# A nanobody against phosphoribosyl-ATP pyrophosphohydrolase

The surface this nanobody covers on phosphoribosyl-ATP pyrophosphohydrolase from Pasteurellaceae is mostly helical and rich in glutamates, with exposed phenylalanines among them and a few lysines toward the edges. The structures and outcomes described here are all model predictions, and none has been checked by experiment.

Target: MKQDTINQIEGWFRTAVPNPTVDNQRVQLGCHFEEVTEMLEALGLFEGLFCAGDKLFELAAHLREFDNNNKFIEHLSAKEKIELLDALCDQIVTAIGVAHMFGMDIQGALQEVANSNDSKFEDGKPVFNEHGKIAKGKNYFKPELAKFIKKDLGND

Starting nanobody: QVQLVESGGGLVQAGGSLRLSCTASGYDIEGQIMAWYRQAPGKERELVAAILRLGSTSYADSVKGRFTISRDNTKNTVSLQMDSLKPEDTAVYYCNAREKDSGGVLYESFWGQGTQVTVSS

Co-folded model of the target and the binder:
């Protein structure tokens, strides 16, 4: 994974959320867990995992929408922050590993996703809706990921 | 602007059925996560059912086998079929849309105004 792509994604968050709040932390955790449910759905595993898909989706939804009684992450100790950072790094490493085992160009795909996220902005700045939330700017485009999946090379 | 409008609530006897509908405007529901939540008096809002991007469905344990979520992309509508209704299903039911796109960086949620469902014994 190129350093420029990671810098681009971090830059997006600095622009979109320059002063993260406890609510921003909770919501971002919820978004992260929701991506895991989407992975399970894509693999056909969401509904067949001993109710694990339901519970994971409920956790993600709770973190995203339940905004009034959660202080658990407000004052992490230095040790807890190190442990969180280690876990996040391991999640990135293992996600790259999954992509590799399925024959996917994760570097190219991640760059496409980063460019799509940037396209939500207008003139390099977030666009806000009437509720003060980030919206899709007029030049937004969805990422095109099919080209990052290796084809069967058995064809002539 | 995004608007979600619920309909189909009302009073029903235990064991009966209702079908809730949520029609979206200013928001294309195709390929998006849509959900139903409910809130009974004095209780926190709770997730009831959801339909995910690829059509997988998720249900709270208390409603599994009795409720069915579905979506009609041509009418931009999400429905909740509620069968074998019980008094404990009495609540205001809210339609919810989660703005989702690639990378998981979007964190906006949209809510309807709610529709009352009352199940009498």

Residues are numbered sequentially along each chain, without an antibody numbering scheme. At the outset, the nanobody's CDR2 lies across target E41, F46 and F57, while CDR3 reaches from target E65 over to W12 and F13. A script chooses the mutations, and each design is compared with its parent, the best design up to that point.

## 1. L52N/S58A/L106V

In CDR2, L52 packs against target E41, F46 and F57, and S58 touches target F46 and hydrogen-bonds to D54. L106, in CDR3, rests on target I134.

With all three replaced, the design is a far poorer predicted binder. The model cannot place it reliably, so there are no new contacts to read. A polar asparagine may suit the phenylalanines badly, and alanine has no hydroxyl for target D54, but the effects cannot be separated.

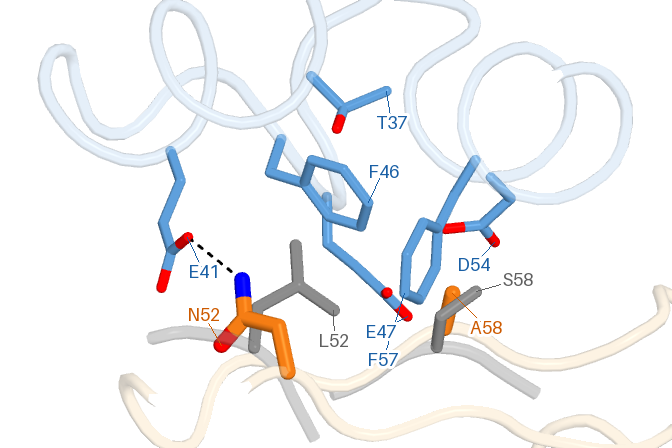
S58A and L52N near target E41, F46, D54 and F57, with old side chains in gray, new ones in orange and target residues in blue. These views use one predicted model apiece and draw its polar contacts as dashes; the description keeps to bonds found in a majority of the models.

## 2. G55R/G104L/E108V

G55 in CDR2 makes a backbone hydrogen bond to target E41. In CDR3, G104 grazes target Q28, C31 and E35, while E108 hydrogen-bonds to target N129 and leans on K133.

By the model, this design is much less likely to bind, and again no dependable pose emerges. Glycine permits tight turns and close approach, so replacing two with bulky residues could distort the loops. Losing the polar contact of E108 may also contribute.

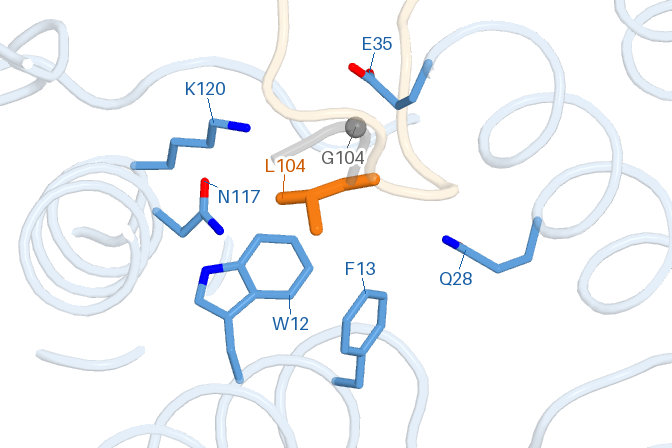
G104L, with target W12, F13, Q28, E35, N117 and K120.

## 3. L52N/Y59K

The parent is still the starting nanobody, with L52 against target E41, F46 and F57. Further along CDR2, Y59 only brushes target D54 and E58.

The pair gives a much poorer predicted binder. N52 hydrogen-bonds to target E41 but leaves both phenylalanines, and K59 finds no lasting partner. The backbone hydrogen bonds from nanobody residues 54 to 56 to target E41 also vanish. My inference is that leucine helps seat this whole turn, although Y59K may share the blame.

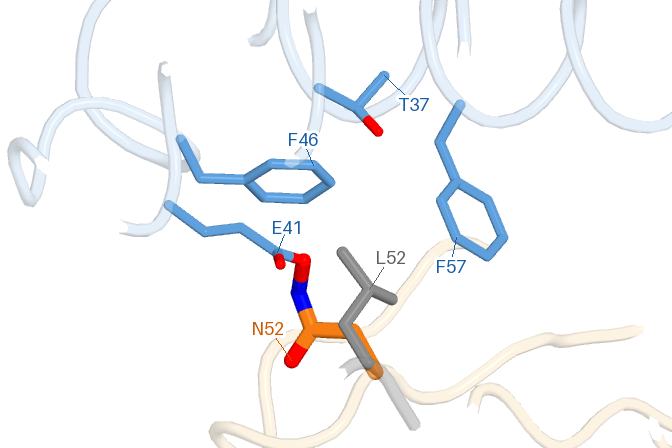
L52N, with target T37, E41, F46 and F57.

## 4. R53K/T57K/E99D

In CDR2, R53 forms a salt bridge with target E38, and the backbone of T57 hydrogen-bonds to target E47. E99 in CDR3 pairs with target K136.

This design is a better predicted binder and becomes the parent. All three interactions survive, D99 now also packs against target K136, and nanobody E108 picks up target A135, while Y107 loses touch with target V27. The extra positive charge at 57 plausibly suits the acidic surroundings, though it forms no salt bridge. Such modest contact changes do not identify which mutation helps.

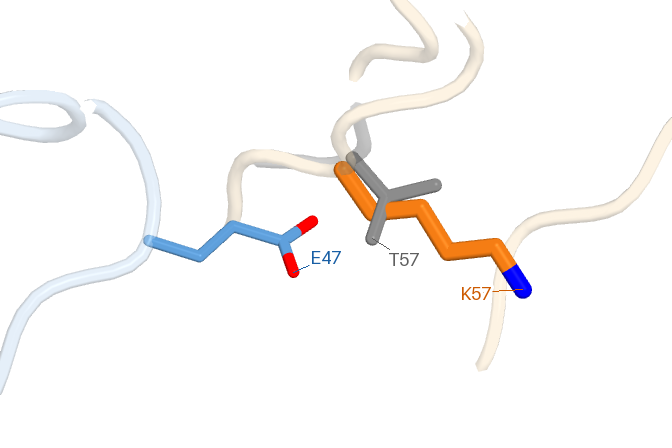
T57K beside target E47.

## 5. L54S/G55L

Both positions lie in the CDR2 turn and offer backbone hydrogen bonds to target E41. L54 also packs against that glutamate.

The model makes this design less likely to bind than its parent. S54 keeps the old contacts and adds a hydrogen bond, but L55 has no stable contact, and neighbouring S56 lets go of target E41 entirely. The turn probably depends on the backbone freedom of glycine, and one added bond would not repay that disruption.

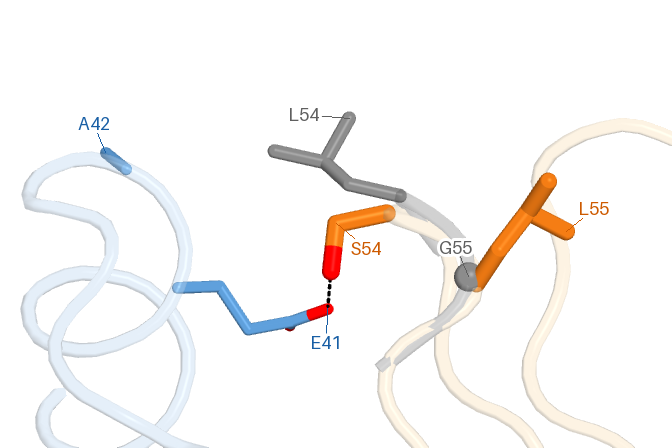
L54S and G55L, with target E41 and A42.

## 6. L54I/Y59K/L106I

L54 sits on target E41, and L106 on target I134. In this parent, the backbone of Y59 hydrogen-bonds to target D54.

The result is a poorer predicted binder. I54 reproduces the leucine's contacts, but K59 loses the bond to target D54 and I106 shifts to target V17. Nanobody D101 also loses its salt bridge to target K120. Even a swap between isomers may rearrange CDR3, although the change at 59 is an equally reasonable suspect.

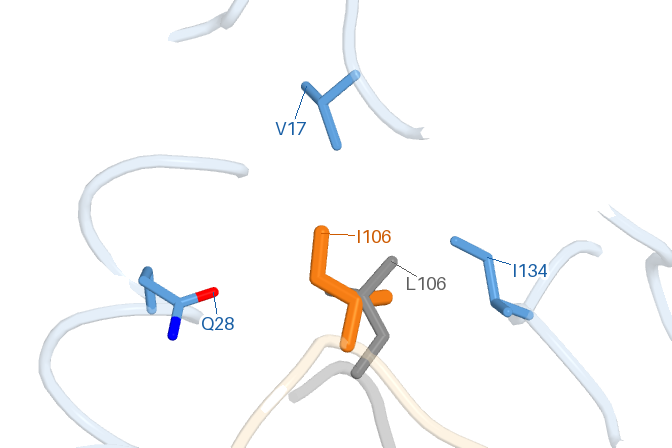
L106I, with target V17, Q28 and I134.

## 7. L54F/S109Y

These mutations put aromatic rings in place of L54, which lies against target E41, and CDR3's S109, which in this parent hardly reaches target E65.

Binding is less likely, by the model. F54 keeps its backbone bond and spreads over target E38, E41 and A42, while Y109 packs against target R64. The contacts do not explain the decline, though rings may gain little on such a charged surface.

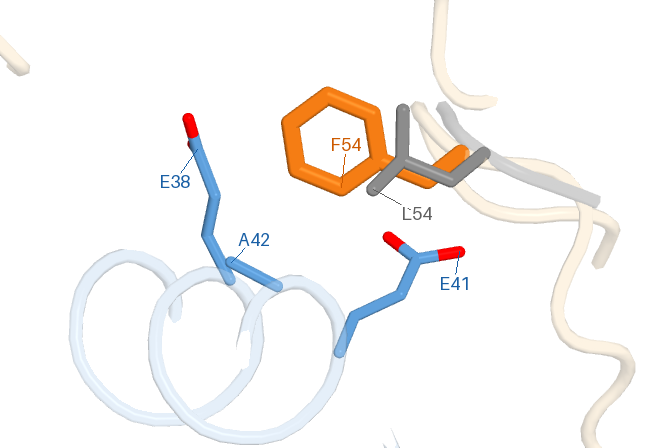
L54F, with target E38, E41 and A42.

## 8. L52R/F110E

L52 spans target E41, F46 and F57, whereas F110, at the end of CDR3, has no persistent contact with the target.

This too is a poorer predicted binder. R52 still touches both phenylalanines but loses target E41, and nanobody S56 and S58 come away from target F46. E110 remains without a partner. Arginine seems to fit this patch less neatly than leucine, and another negative charge may be unwelcome facing an acidic target.

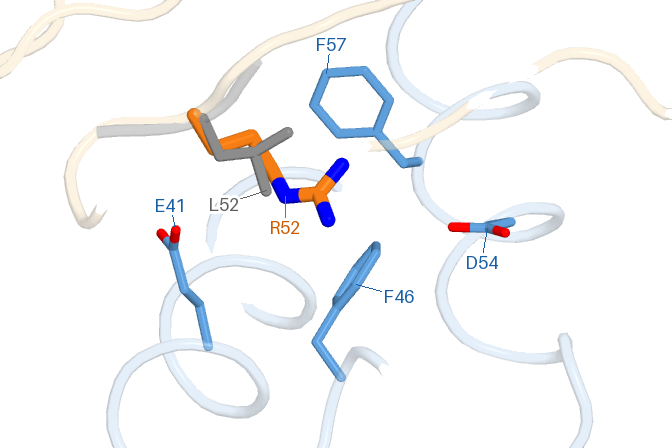
L52R, with target E41, F46, D54 and F57.

## 9. S56A/R98V

S56 in CDR2 hydrogen-bonds to target E41 through both backbone and side chain, and packs against E41, F46 and E47. R98 in CDR3 forms salt bridges with target E34 and E65 but sits close to the positive target R64.

The design is more likely to bind, by the model, and takes over as parent. A56 keeps the backbone bond and the packing, so the hydroxyl appears dispensable. V98 only skims target R64 and E65, and nanobody D99 loses its salt bridge to target K136. Relief of repulsion from target R64 may outweigh the lost ion pairs, or alanine may sit better against target F46; the two come together, so neither can claim the gain.

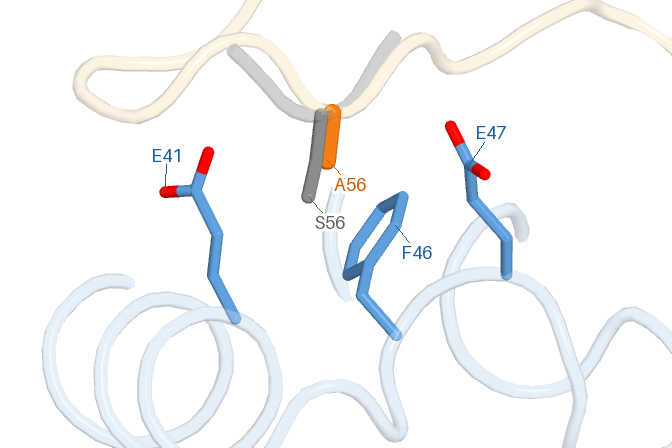
S56A, with target E41, F46 and E47.

## 10. Q32K/S102M

Q32 in CDR1 makes no regular contact with the target. S102, near the tip of CDR3, touches target P143.

Here we get a better predicted binder, and both mutations are carried forward. M102 packs against target W12, N117 and F121. Nanobody K100 gains packing on target C31 and a salt bridge to E34, and G103 gains a backbone bond to target Q28, while V105 and L106 give up some packing. A flexible, hydrophobic methionine among aromatic rings is the most visible explanation. K32 still touches nothing consistently, but its charge could help from a distance.

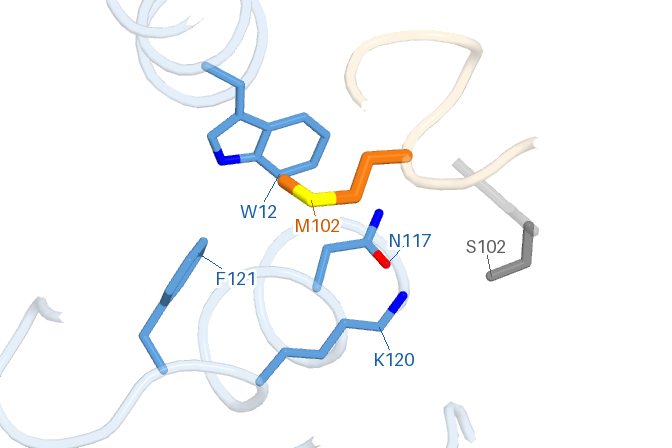
S102M, with the old binder laid onto the new pose, beside target W12, N117, K120 and F121.

## 11. L52F/S58A

L52 and S58 both contact target F46. The leucine also covers target E41 and F57, and the serine hydrogen-bonds to target D54.

Against the new parent, this is a far poorer predicted binder. F52 keeps the leucine's partners and adds target T37. A58 touches target D54 without bonding to it, and nanobody K100 loses its salt bridge to target E38. The ring may be too bulky, the missing hydroxyl may be costly, or both.

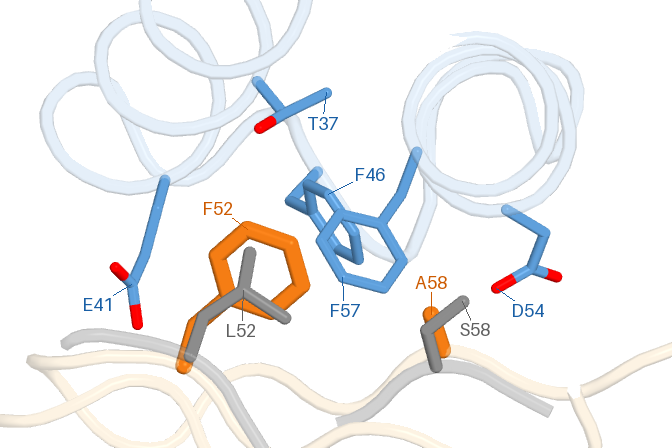
L52F and S58A, with target T37, E41, F46, D54 and F57.

## 12. Y107K/S109K

In CDR3, Y107 now packs against target V27, C31 and R64 and hydrogen-bonds to R64 and E65. S109 also hydrogen-bonds to target E65.

The model finds the double lysine mutant much less likely to bind. K107 forms a salt bridge with target E34, and K109 with target E65, but position 107 retains only target C31 of its former partners. Nanobody M102 also leaves target W12 and N117. The new ion pairs apparently cannot replace a tyrosine that both packs and hydrogen-bonds, and that may steady the loop.

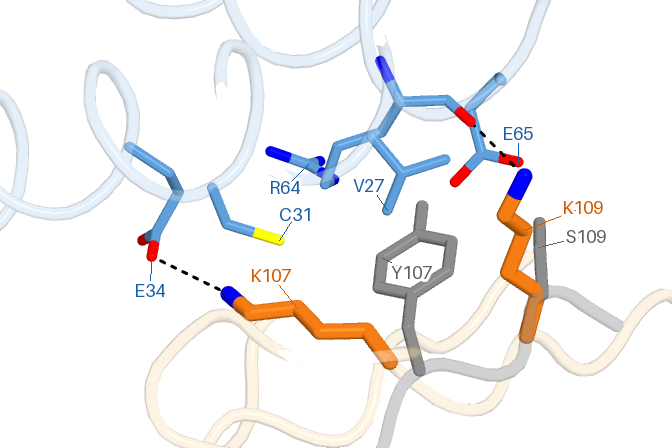
Y107K and S109K, with target V27, C31, E34, R64 and E65.

## 13. S58I/Y107R

S58 supplies a hydrogen bond to target D54, and Y107 links target V27 and C31 with R64 and E65.

Changing both yields a much poorer predicted binder. I58 packs against target F46, D54 and F57, but the serine's bond is gone, as is the backbone bond from nanobody Y59 to target D54. R107 pairs with target E65 while crowding the like-charged R64. Either site could account for the drop, and both nanobody loops suffer, since K100 also releases target E38.

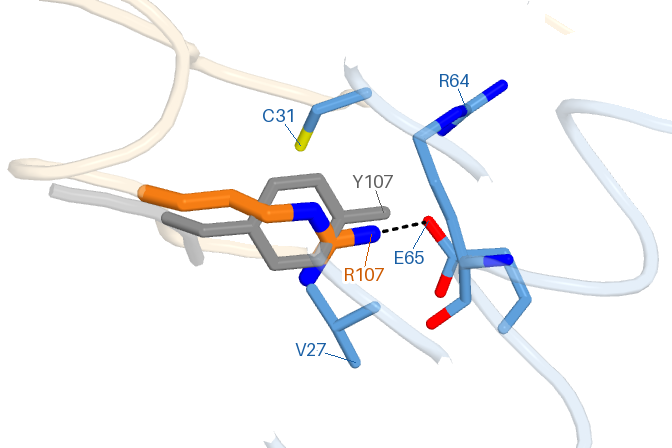
Y107R, with target V27, C31, R64 and E65.

## 14. M102Q/Y107R

Both mutations fall in CDR3, where M102 lies against target W12, N117 and F121, and Y107 against target V27, C31, R64 and E65.

By the model, binding becomes far less likely. Q102 leaves the aromatic residues and scarcely meets target N117, which suggests that the site wants a nonpolar side chain as well as a long one. This time R107 forms salt bridges with target E34 and E35, and nanobody G103 loses its bond to target Q28. Added charge pairing again fails to rescue a design lacking the tyrosine.

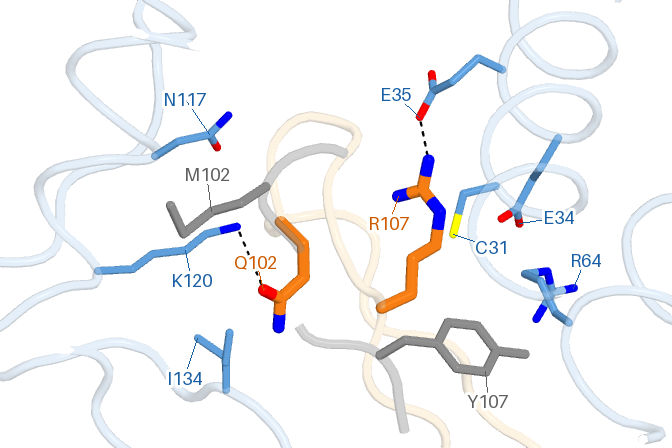
Y107R and M102Q, with target C31, E34, E35, R64, N117, K120 and I134.

## 15. L52R/M102L/Y107T

L52 covers target E41, F46 and F57, and M102 covers target W12, N117 and F121. Y107 combines packing on target V27 and C31 with hydrogen bonds to R64 and E65.

The triple mutant is a far poorer predicted binder. R52 keeps the phenylalanines and gains salt bridges with target E34 and E41. L102 holds target N117 and F121 but trades W12 for I134, and T107 retains only target V27 and C31. The losses in CDR3 probably matter, although arginine at 52 also accompanied a decline in design 8.

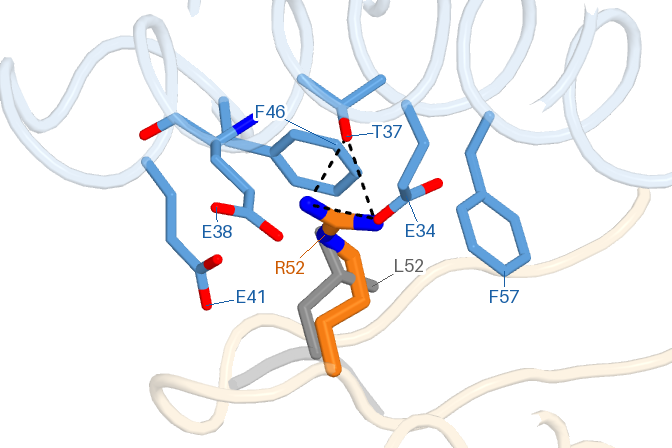
L52R, with target E34, T37, E38, E41, F46 and F57.

## What this target wants

The best design overall is design 10, which carries Q32K/R53K/S56A/T57K/R98V/E99D/S102M. It is a far better predicted binder than the starting nanobody, and its interface is modelled with confidence.

Final nanobody: QVQLVESGGGLVQAGGSLRLSCTASGYDIEGKIMAWYRQAPGKERELVAAILKLGAKSYADSVKGRFTISRDNTKNTVSLQMDSLKPEDTAVYYCNAVDKDMGGVLYESFWGQGTQVTVSS

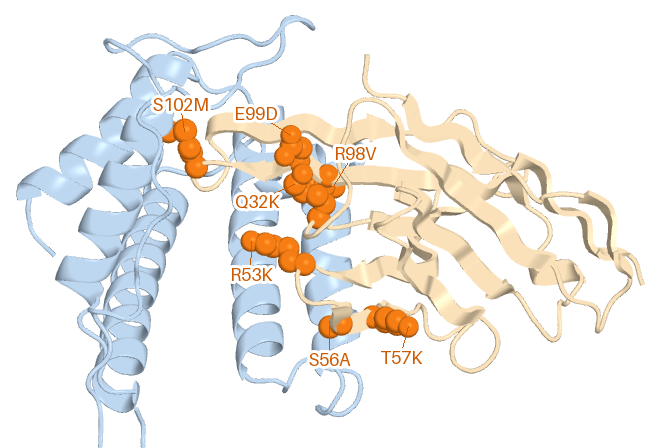
The whole final complex, with the target in pale blue, the binder in pale orange and side chains that differ from the start as orange spheres.

Since no mutation is tried alone, these preferences are inferred from combinations. In CDR2, the predictions favor a medium-sized hydrophobic residue, leucine, at 52 against target F46 and F57, which nanobody I33, L47 and A50 also help cover. They favor keeping L54 and G55 and a small residue at 56, so that the backbone can hydrogen-bond to target E41. Serine at 58 and tyrosine at 59 preserve the bonds to target D54.

In CDR3, they favor methionine at 102 against target W12 and F121, with V105 on target W12 and F13. Position 107 does best as tyrosine, with a ring for packing and a hydroxyl for target R64 and E65. Lysines at 53 and 100 meet the acidic run of target E34, E35 and E38, while neutral valine at 98 avoids placing a positive charge beside target R64.

The predictions argue against replacing the loop glycines at 55 and 104 with bulky residues, making 52 or 102 polar, or exchanging Y107 for a basic or small residue. Acidic as this surface is, extra salt bridges do not appear to compensate for lost hydrophobic packing and backbone hydrogen bonds.